# Side-chain changes in a minibinder against ARL3a

A binder that must cover both greasy and charged surface faces a chemical problem: burying nonpolar side chains is favorable, but stripping water from a charge is costly unless a partner replaces it. The chosen site on ADP ribosylation factor like GTPase 3a (ARL3a) posed this problem, with hydrophobic strand and helix residues lying beside a run of glutamates. All structures and binding effects described here came from computational prediction, not laboratory measurement.

Target sequence: MIYVIDSSDRKTLEETSLELFELLEEEKLAAVPLLIFANKQDLATATPTSELVECLHLHTIRDRMWQLQACSAVTAQGLQDGMTWVCKNIKK

Starting binder, 89 residues: NSPRLRRILIVLQRQFNKILRVYDFILNDDDDDDEEEKRESFEVITSAYRELRELYRRVSDGSSRRAKRLTDMLQIAIQISKIVLDMLQ

Here is the predicted structure of the unmutated complex.
């Protein structure tokens, strides 16, 4: 499963966390690996990924493999790394 | 509307999975010159790209937070499909 957040929008991070955890509680998506793209990391206002992990409470996710991947849709940075992570974790 | 956006999310995740399967094939196929497999992969990604662009058109006018997030997810999926298409050429 792939999810995307706006790294430059700190004001909505708590709402984003709530929406993510509501989605993870759906039975159809249980136990699938979760890739979270932290988009817009090309912007100077981007929240560092270590802060995003804390603000989104990602360490409380215990029922599946997850990864927060820094990326930019504009520059394509990080997109291939995220895809590689998913492929490696689906198999194992 | 939650049911409509949920259906779009399901279709989007299906297209991500198709793209990722082709990407996984590319990563593990170091010396494969099979034109038929390459052609089949190209058709899969082209179809996924077209579906994602259609979904984008349907969602991009939405003002809700969920519609805006789906729009961002669709933009990423479209970029990923382009990356994989370039790898097949």
């Amino acid at each position: 499963m792939i999810y995307v957040i706006d790294s430059s929008d700190r004001k909505t991070l708590e709402e984003t966390s709530l929406e993510l955890f509501e989605l993870l509680e759906e039975e159809k998506l249980a136990a699938v690996p979760l890739l979270i793209f932290a988009n817009k990391q090309d912007l100077a206002t981007a929240t560092p990924t270590s802060e995003l992990v804390e603000c989104l409470h990602l360490h409380t996710i215990r029922d599946r493999m997850w990864q927060l991947q820094a990326c930019s849709a504009v520059t394509a940075q990080g997109l291939q790394d995220g895809m590689t992570w998913v492929c490696k974790n689906i198999k194992k | 509307n939650s049911p409509r956006l949920r259906r779009i999310l399901i279709v989007l995740q299906r297209q991500f999975n198709k793209i990722l399967r082709v990407y996984d094939f590319i990563l593990n196929d170091d010396d494969d010159d099979d034109e038929e497999e390459k052609r089949e992969s190209f058709e899969v990604i082209t179809s996924a790209y077209r579906e994602l662009r259609e979904l984008y058109r349907r969602v991009s006018d939405g003002s809700s937070r969920r519609a805006k997030r789906l729009t961002d997810m669709l933009q990423i999926a479209i970029q990923i499909s382009k990356i994989v298409l370039d790898m097949l050429q």

The binder met the target through its first and third helices. Each trial changed the working design, meaning the best binder so far, and was compared with it.

## Trial 1: Asp72→Glu

Binder Asp72, in helix 3, only grazed target Val4. With glutamate there, predicted binding improved. Glu72 rested against Val4, though it also lay near the like charge of target Asp6, and binder Leu12 and Met73 gained contact with target Ile2. The extra methylene probably supplied useful reach. This variant became the working design.

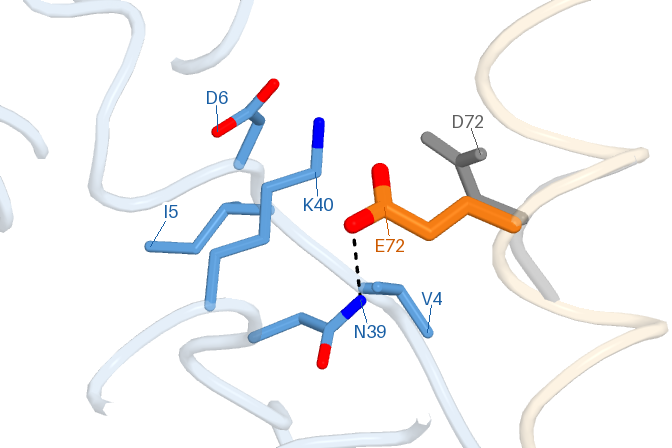
Asp72→Glu near target Val4, Asp6 and Lys40, with the old side chain gray, the new one orange and target residues blue. The close-ups each come from a single predicted structure, whose polar contacts are dashed; some don't hold up in repeat predictions, and the text doesn't count them.

## Trial 2: Leu20→Ala and Arg65→Phe

Binder Leu20, in helix 1, lay against target Met83 and Val86, while Arg65, in helix 3, formed a salt bridge with target Glu15. With both changes, the modelled binder appeared to hold the target less tightly. Ala20 scarcely reached its neighbors, and Phe65 lay across target Thr12, Glu15, Thr16 and Glu19 without pairing a charge. Either loss could have been responsible, and the pair was dropped.

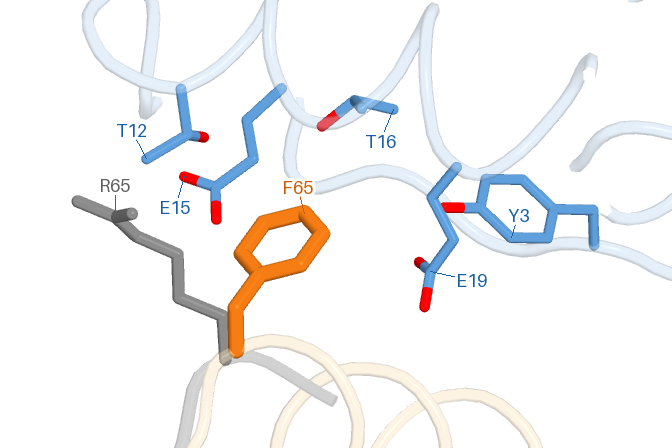
Arg65→Phe beside target Thr12, Glu15, Thr16 and Glu19.

## Trial 3: Arg6→Asn and Arg69→Tyr

Binder Arg6, in helix 1, paired with target Glu26. Arg69, in helix 3, paired with target Glu19 and hydrogen-bonded to Tyr3, Thr16 and the Val4 backbone. Predicted binding strength was lower than for the working design. Asn6 found no lasting partner, and Tyr69 only brushed Tyr3 and Glu19. Removing positive charges from this acidic surface was the likely cost, and neither change was kept.

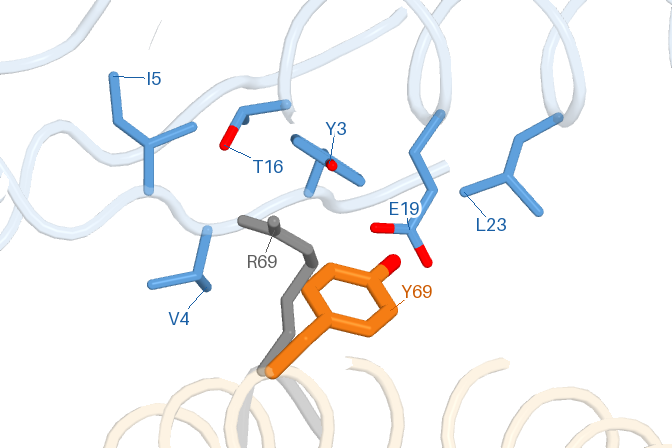
Arg69→Tyr with target Tyr3, Val4, Thr16 and Glu19.

## Trial 4: Asp24→Glu and Leu27→Phe

In binder helix 1, Asp24 touched target Cys87 and paired with Lys91, whereas Leu27 had no regular partner. Together the changes impaired computed binding and were discarded. Glu24 kept the Cys87 contact but lost the salt bridge, and Phe27 merely skimmed target Thr84. Keeping a charge had not kept its pairing, which may explain the decline.

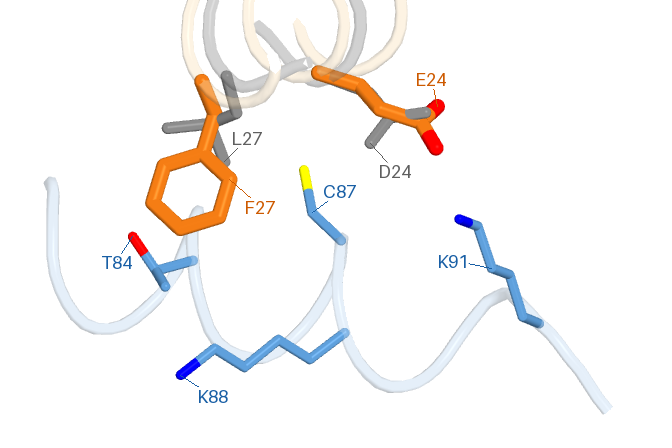
Asp24→Glu and Leu27→Phe near target Thr84, Cys87 and Lys91.

## Trial 5: Leu12→Pro and Gln79→Arg

Binder Leu12, in helix 1, touched target Ile2, and Gln79, in helix 3, hydrogen-bonded to the backbone of target Ala73. Calculations indicated that the pair was about neutral toward complex formation. Pro12 gave up Ile2, while Arg79 retained the hydrogen bond and leaned on target Ala73 and Leu79. Proline usually strains a helix, so a gain may have offset a loss. The working design stood.

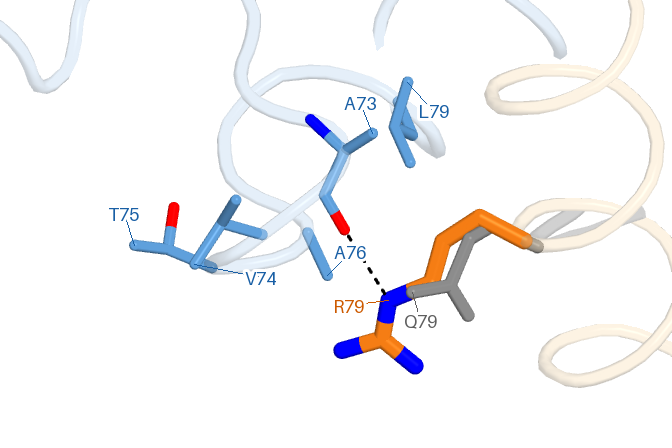
Gln79→Arg beside target Ala73, Ala76 and Leu79.

## Trial 6: Tyr23→Phe and Asp61→Asn

Binder Tyr23, in helix 1, lay over target Gln80, Met83, Thr84 and Cys87, hydrogen-bonding to Gln80 and Thr84. Asp61 sat in a binder loop without a target partner. These changes left predicted affinity essentially unchanged and were not adopted. Phe23 still covered Gln80, Met83 and Cys87, and Asn61 remained unengaged, suggesting that the ring mattered more than its hydroxyl.

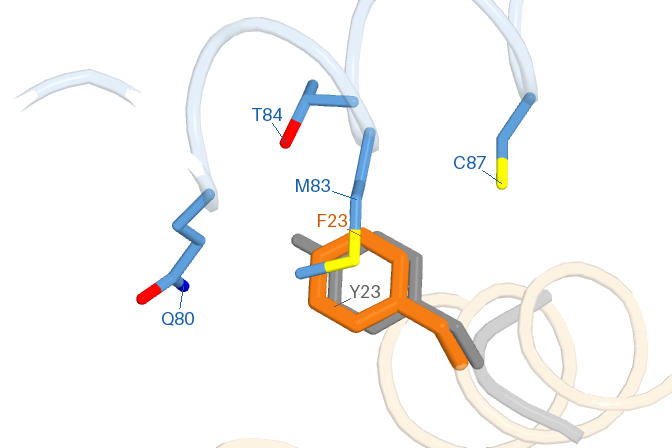
Tyr23→Phe against target Gln80, Met83, Thr84 and Cys87.

## Trial 7: Arg6→Ile

This change replaced only the binder arginine paired with target Glu26. Predicted binding deteriorated relative to the working design. Ile6 made just a glancing contact with target Leu23, apparently a poor exchange for a salt bridge. The result also suggested that losing Arg6 had contributed in trial 3. Arginine was retained.

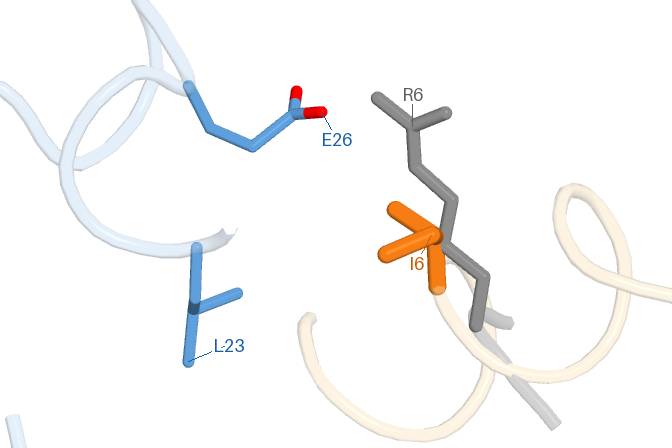
Arg6→Ile near target Leu23 and Glu26.

## Trial 8: Ile80→Tyr

Binder Ile80, in helix 3, nestled among target Phe37, Leu79 and Met83. With tyrosine, the modelled binder appeared to bind far less tightly. Tyr80 kept those neighbors and added a hydrogen bond to the Leu79 backbone, but binder Ile83 lost target Leu79, and binder Tyr23 lost some of its packing. The larger, more polar ring probably fitted this hydrophobic patch badly and displaced nearby contacts. Ile80 stayed.

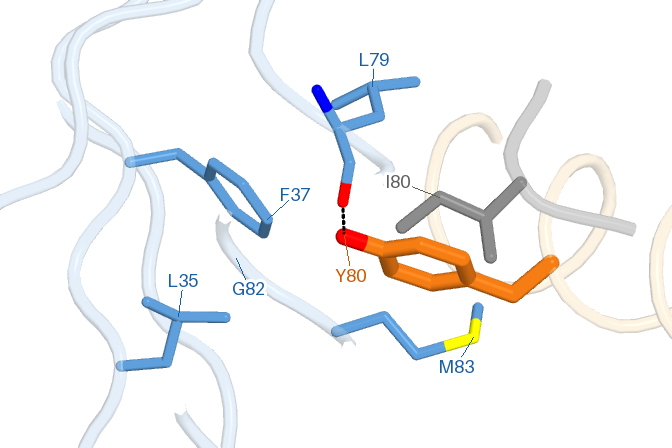
Ile80→Tyr among target Phe37, Leu79 and Met83.

## Trial 9: Tyr23→Phe

Here the only change was removal of the binder hydroxyl that bonded to target Gln80 and Thr84. Computed binding strength was about level with the working design. Phe23 preserved the ring's packing against target Gln80, Met83, Thr84 and Cys87. The hydrogen bonds seemed to add little, perhaps because water could satisfy the same groups. With no gain, tyrosine remained.

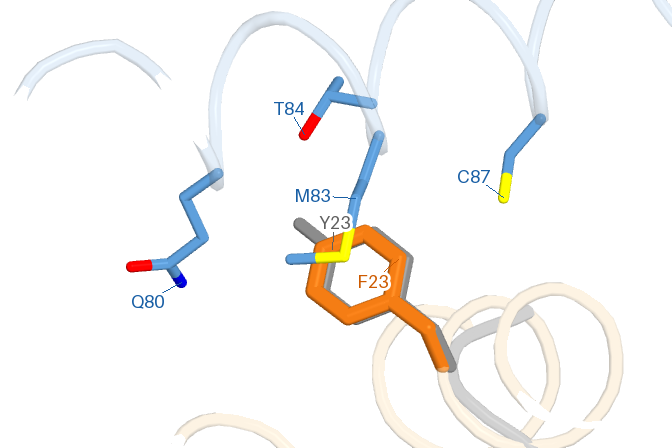
Tyr23→Phe with target Gln80, Met83, Thr84 and Cys87.

## Trial 10: Leu20→Trp and Ile83→Val

Binder Leu20 contacted target Met83 and Val86, and binder Ile83, in helix 3, contacted target Leu79. The pair weakened predicted binding and was set aside. Trp20 extended to target Ile90, while the shorter Val83 left Leu79 for target Gln80, and binder Tyr23 lost its hydrogen bond to Gln80. Either the added bulk or the lost hydrophobic contact could have spoiled the fit.

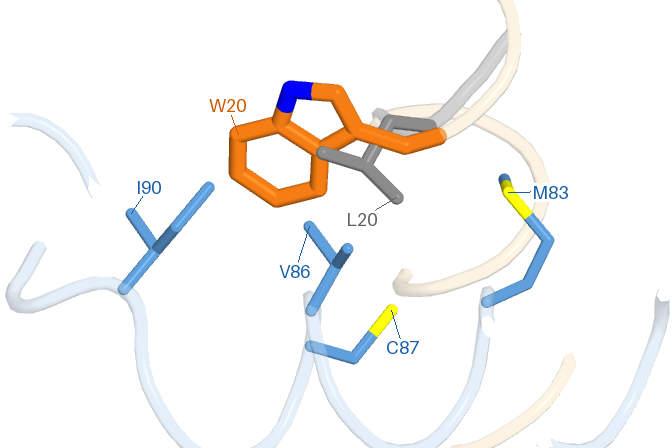
Leu20→Trp beside target Met83, Val86 and Ile90.

## Trial 11: Leu12→Phe and Phe16→Met

Binder Leu12 and Phe16, a turn apart in helix 1, both touched target Ile2, and Phe16 also reached target Met83. Calculations indicated that the changes disfavored complex formation. Phe12 hardly met Ile2, Met16 no longer reached Met83, and binder Met73 lost Ile2. Moving the ring along the helix apparently loosened this cluster, although neither change was tested alone. Both were rejected.

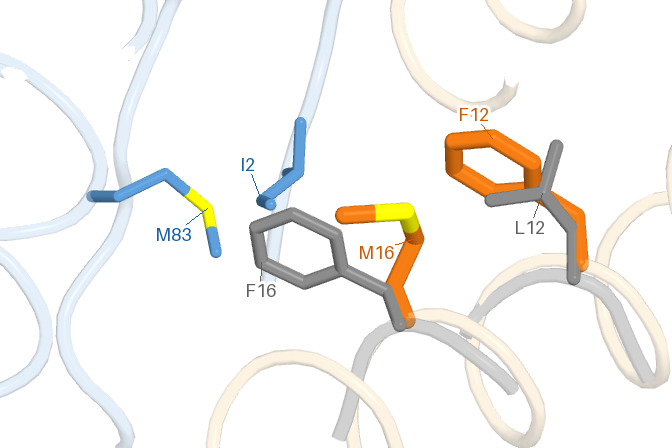
Leu12→Phe and Phe16→Met near target Ile2 and Met83.

## Trial 12: Ile10→Phe

Binder Ile10, in helix 1, made no persistent contact with the target. Phenylalanine left predicted affinity about where it had been. The ring found no partner either, so its extra hydrophobic surface presumably had nothing to contribute. The change was not carried forward.

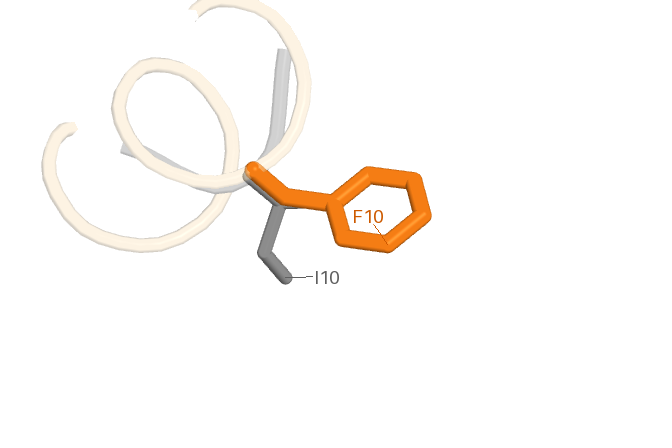
Ile10→Phe, with no target residue close enough to be drawn.

## Trial 13: Tyr23→Phe and Arg69→Phe

Binder Tyr23 covered the target helix around Met83, while Arg69 linked target Tyr3, Val4, Thr16 and Glu19. With phenylalanine at both positions, predicted binding declined. Phe23 kept its packing, and Phe69 touched Thr16 and Glu19 but could supply neither hydrogen bonds nor a salt bridge. Because Tyr23→Phe alone had been neutral, the loss of Arg69 was the likely cause. The working design was retained.

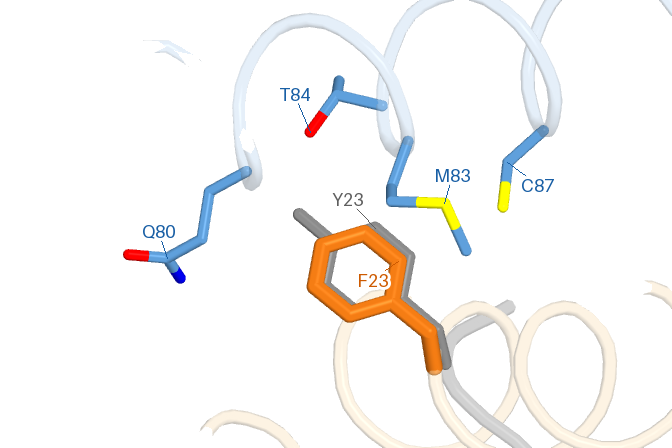
Tyr23→Phe over target Gln80, Met83, Thr84 and Cys87.

## Trial 14: Gln13→Met and Leu20→Asp

Binder Gln13, in helix 1, touched target Met1 and hydrogen-bonded to the Ile2 backbone, while Leu20 covered target Met83 and Val86. The variant was predicted to bind much less tightly and was discarded. Met13 touched Met1 and Ile2 without the hydrogen bond, and Asp20 kept only Met83. A short carboxylate on nonpolar surface was probably costly, but its share could not be separated from that of the lost bond.

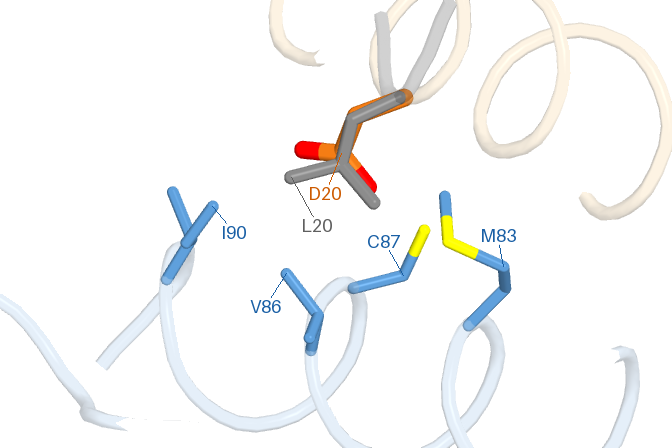
Leu20→Asp near target Met83, Val86, Cys87 and Ile90.

## Trial 15: Leu20→Pro and Arg65→Val

These changes replaced the binder leucine on target Met83 and Val86 and the arginine paired with target Glu15. Expected binding strength fell below that of the working design. Pro20 kept both neighbors and reached target Ile90, but binder Tyr23 lost target Gln80, and Val65 touched Glu15 without a salt bridge. Helix strain, the missing charge or both may have been responsible. Neither change was kept.

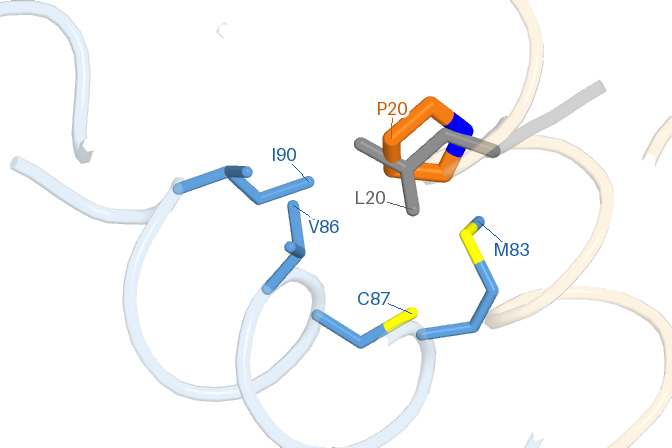
Leu20→Pro beside target Met83, Val86 and Ile90.

## Trial 16: Leu27→Phe and Arg69→Tyr

Binder Leu27 lacked a stable partner, whereas Arg69 held its polar network with target Tyr3, Val4, Thr16 and Glu19. The combination severely impaired computed binding and was dropped. Phe27 met target Thr84, which binder Tyr23 no longer covered. Tyr69 hydrogen-bonded to target Thr12 and Thr16 but lost Tyr3, Val4 and Glu19. Losing that network probably hurt again, though the contacts did not explain why the decline exceeded that of trial 3.

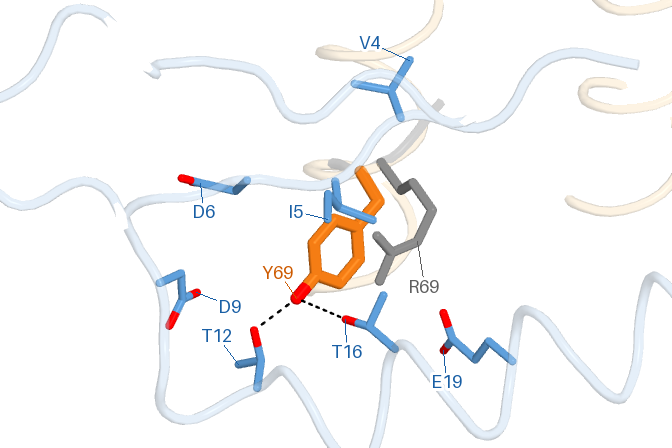
Arg69→Tyr with target Val4, Thr12, Thr16 and Glu19.

## Trial 17: Ser2→Arg and Leu20→Arg

Binder Ser2, at the start of helix 1, had no consistent partner, and Leu20 lay on target Met83 and Val86. Calculations indicated that the two arginines favored complex formation. Arg2 formed a salt bridge with target Glu22, and Arg20 stretched across target Met83, Val86, Cys87 and Ile90. Unlike aspartate, arginine has a long nonpolar stem that can cover such a surface while its charge stays in water. Either change may have supplied the gain, and both entered the working design.

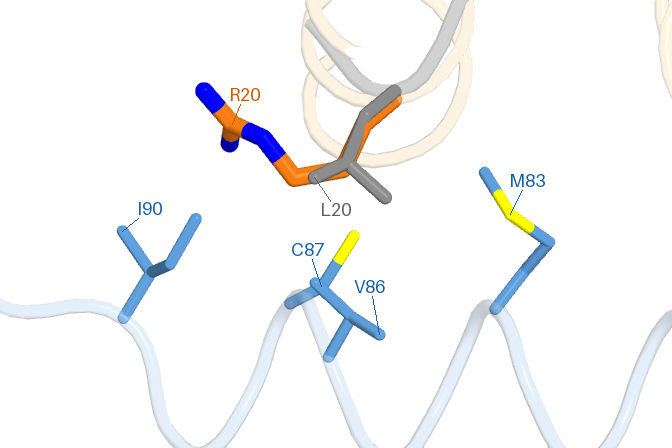
Leu20→Arg along target Met83, Val86, Cys87 and Ile90.

## Trial 18: Tyr23→Phe and Gln79→Met

In the new working design, binder Tyr23 still covered target Gln80, Met83, Thr84 and Cys87, and Gln79 bonded to the backbone of target Ala73. The changes left predicted affinity roughly the same and were not adopted. Phe23 held only Met83, while Met79 traded the hydrogen bond for contact with target Ala76 and Leu79. The new packing may have balanced the losses.

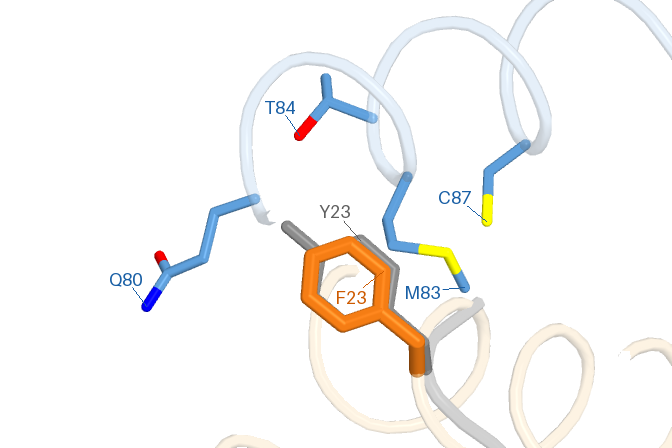
Tyr23→Phe near target Gln80, Met83, Thr84 and Cys87.

## Trial 19: Arg65→Phe and Met73→His

Binder Arg65 now paired with target Glu15 and Glu19, and Met73, in helix 3, lay against target Ile2 and Val4. Predicted binding worsened, and the pair was rejected. Phe65 touched target Thr12 and Glu15 without salt bridges. His73 contacted target Tyr3 and Val4 and bonded to the Val4 backbone, but lost Ile2. Both the missing charge and the reduced hydrophobic cover were plausible causes.

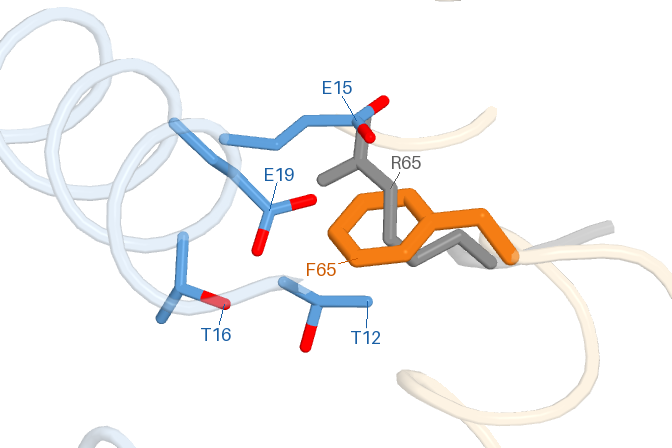
Arg65→Phe beside target Thr12, Glu15 and Glu19.

## The final design

The best design was that of trial 17, carrying Ser2→Arg, Leu20→Arg and Asp72→Glu. It was predicted to bind better than the starting binder, with a confidently modelled interface in which binder Glu72 also paired with target Lys40.

Final sequence: NRPRLRRILIVLQRQFNKIRRVYDFILNDDDDDDEEEKRESFEVITSAYRELRELYRRVSDGSSRRAKRLTEMLQIAIQISKIVLDMLQ

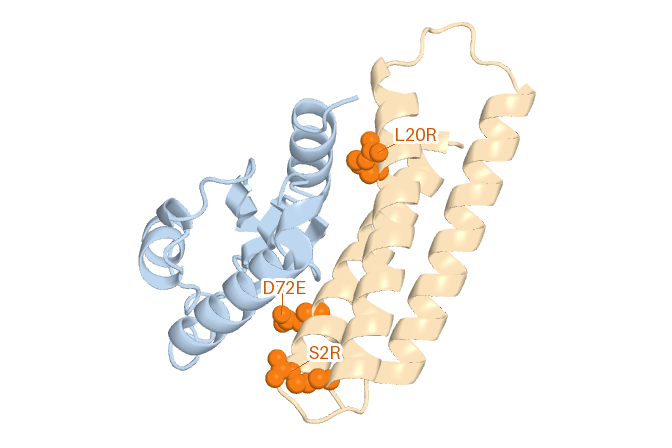
The final complex, with the target pale blue, the binder pale orange and side chains that differ from the start as orange spheres.

## What this target wants from a binder

The predictions favored positive charge along the target's acidic helix. Binder Arg2 and Arg66 met Glu22, Arg6 met Glu26 and Glu27, Arg65 met Glu15 and Glu19, and Arg69 combined a Glu19 salt bridge with hydrogen bonds. Every variant that removed Arg6, Arg65 or Arg69 fared worse, although only Arg6 was replaced alone.

On the nonpolar surface formed by target Ile2, Val4, Phe37, Leu79 and Met83, the predictions favored keeping binder Phe16, Met73, Ile80 and Ile83, alongside the untested Ile76. Binder Gln13 added a hydrogen bond to the target backbone, and glutamate outperformed aspartate at position 72. Position 20 accepted leucine or arginine, position 23 accepted either tyrosine or phenylalanine, and positions 10 and 79 appeared tolerant.

The changes to avoid, by these predictions, were a bulky tyrosine at binder position 80 and uncharged replacements for the arginines facing the glutamates. Alanine, tryptophan, aspartate and proline at position 20 were also suspect, though each was tried only with a second change.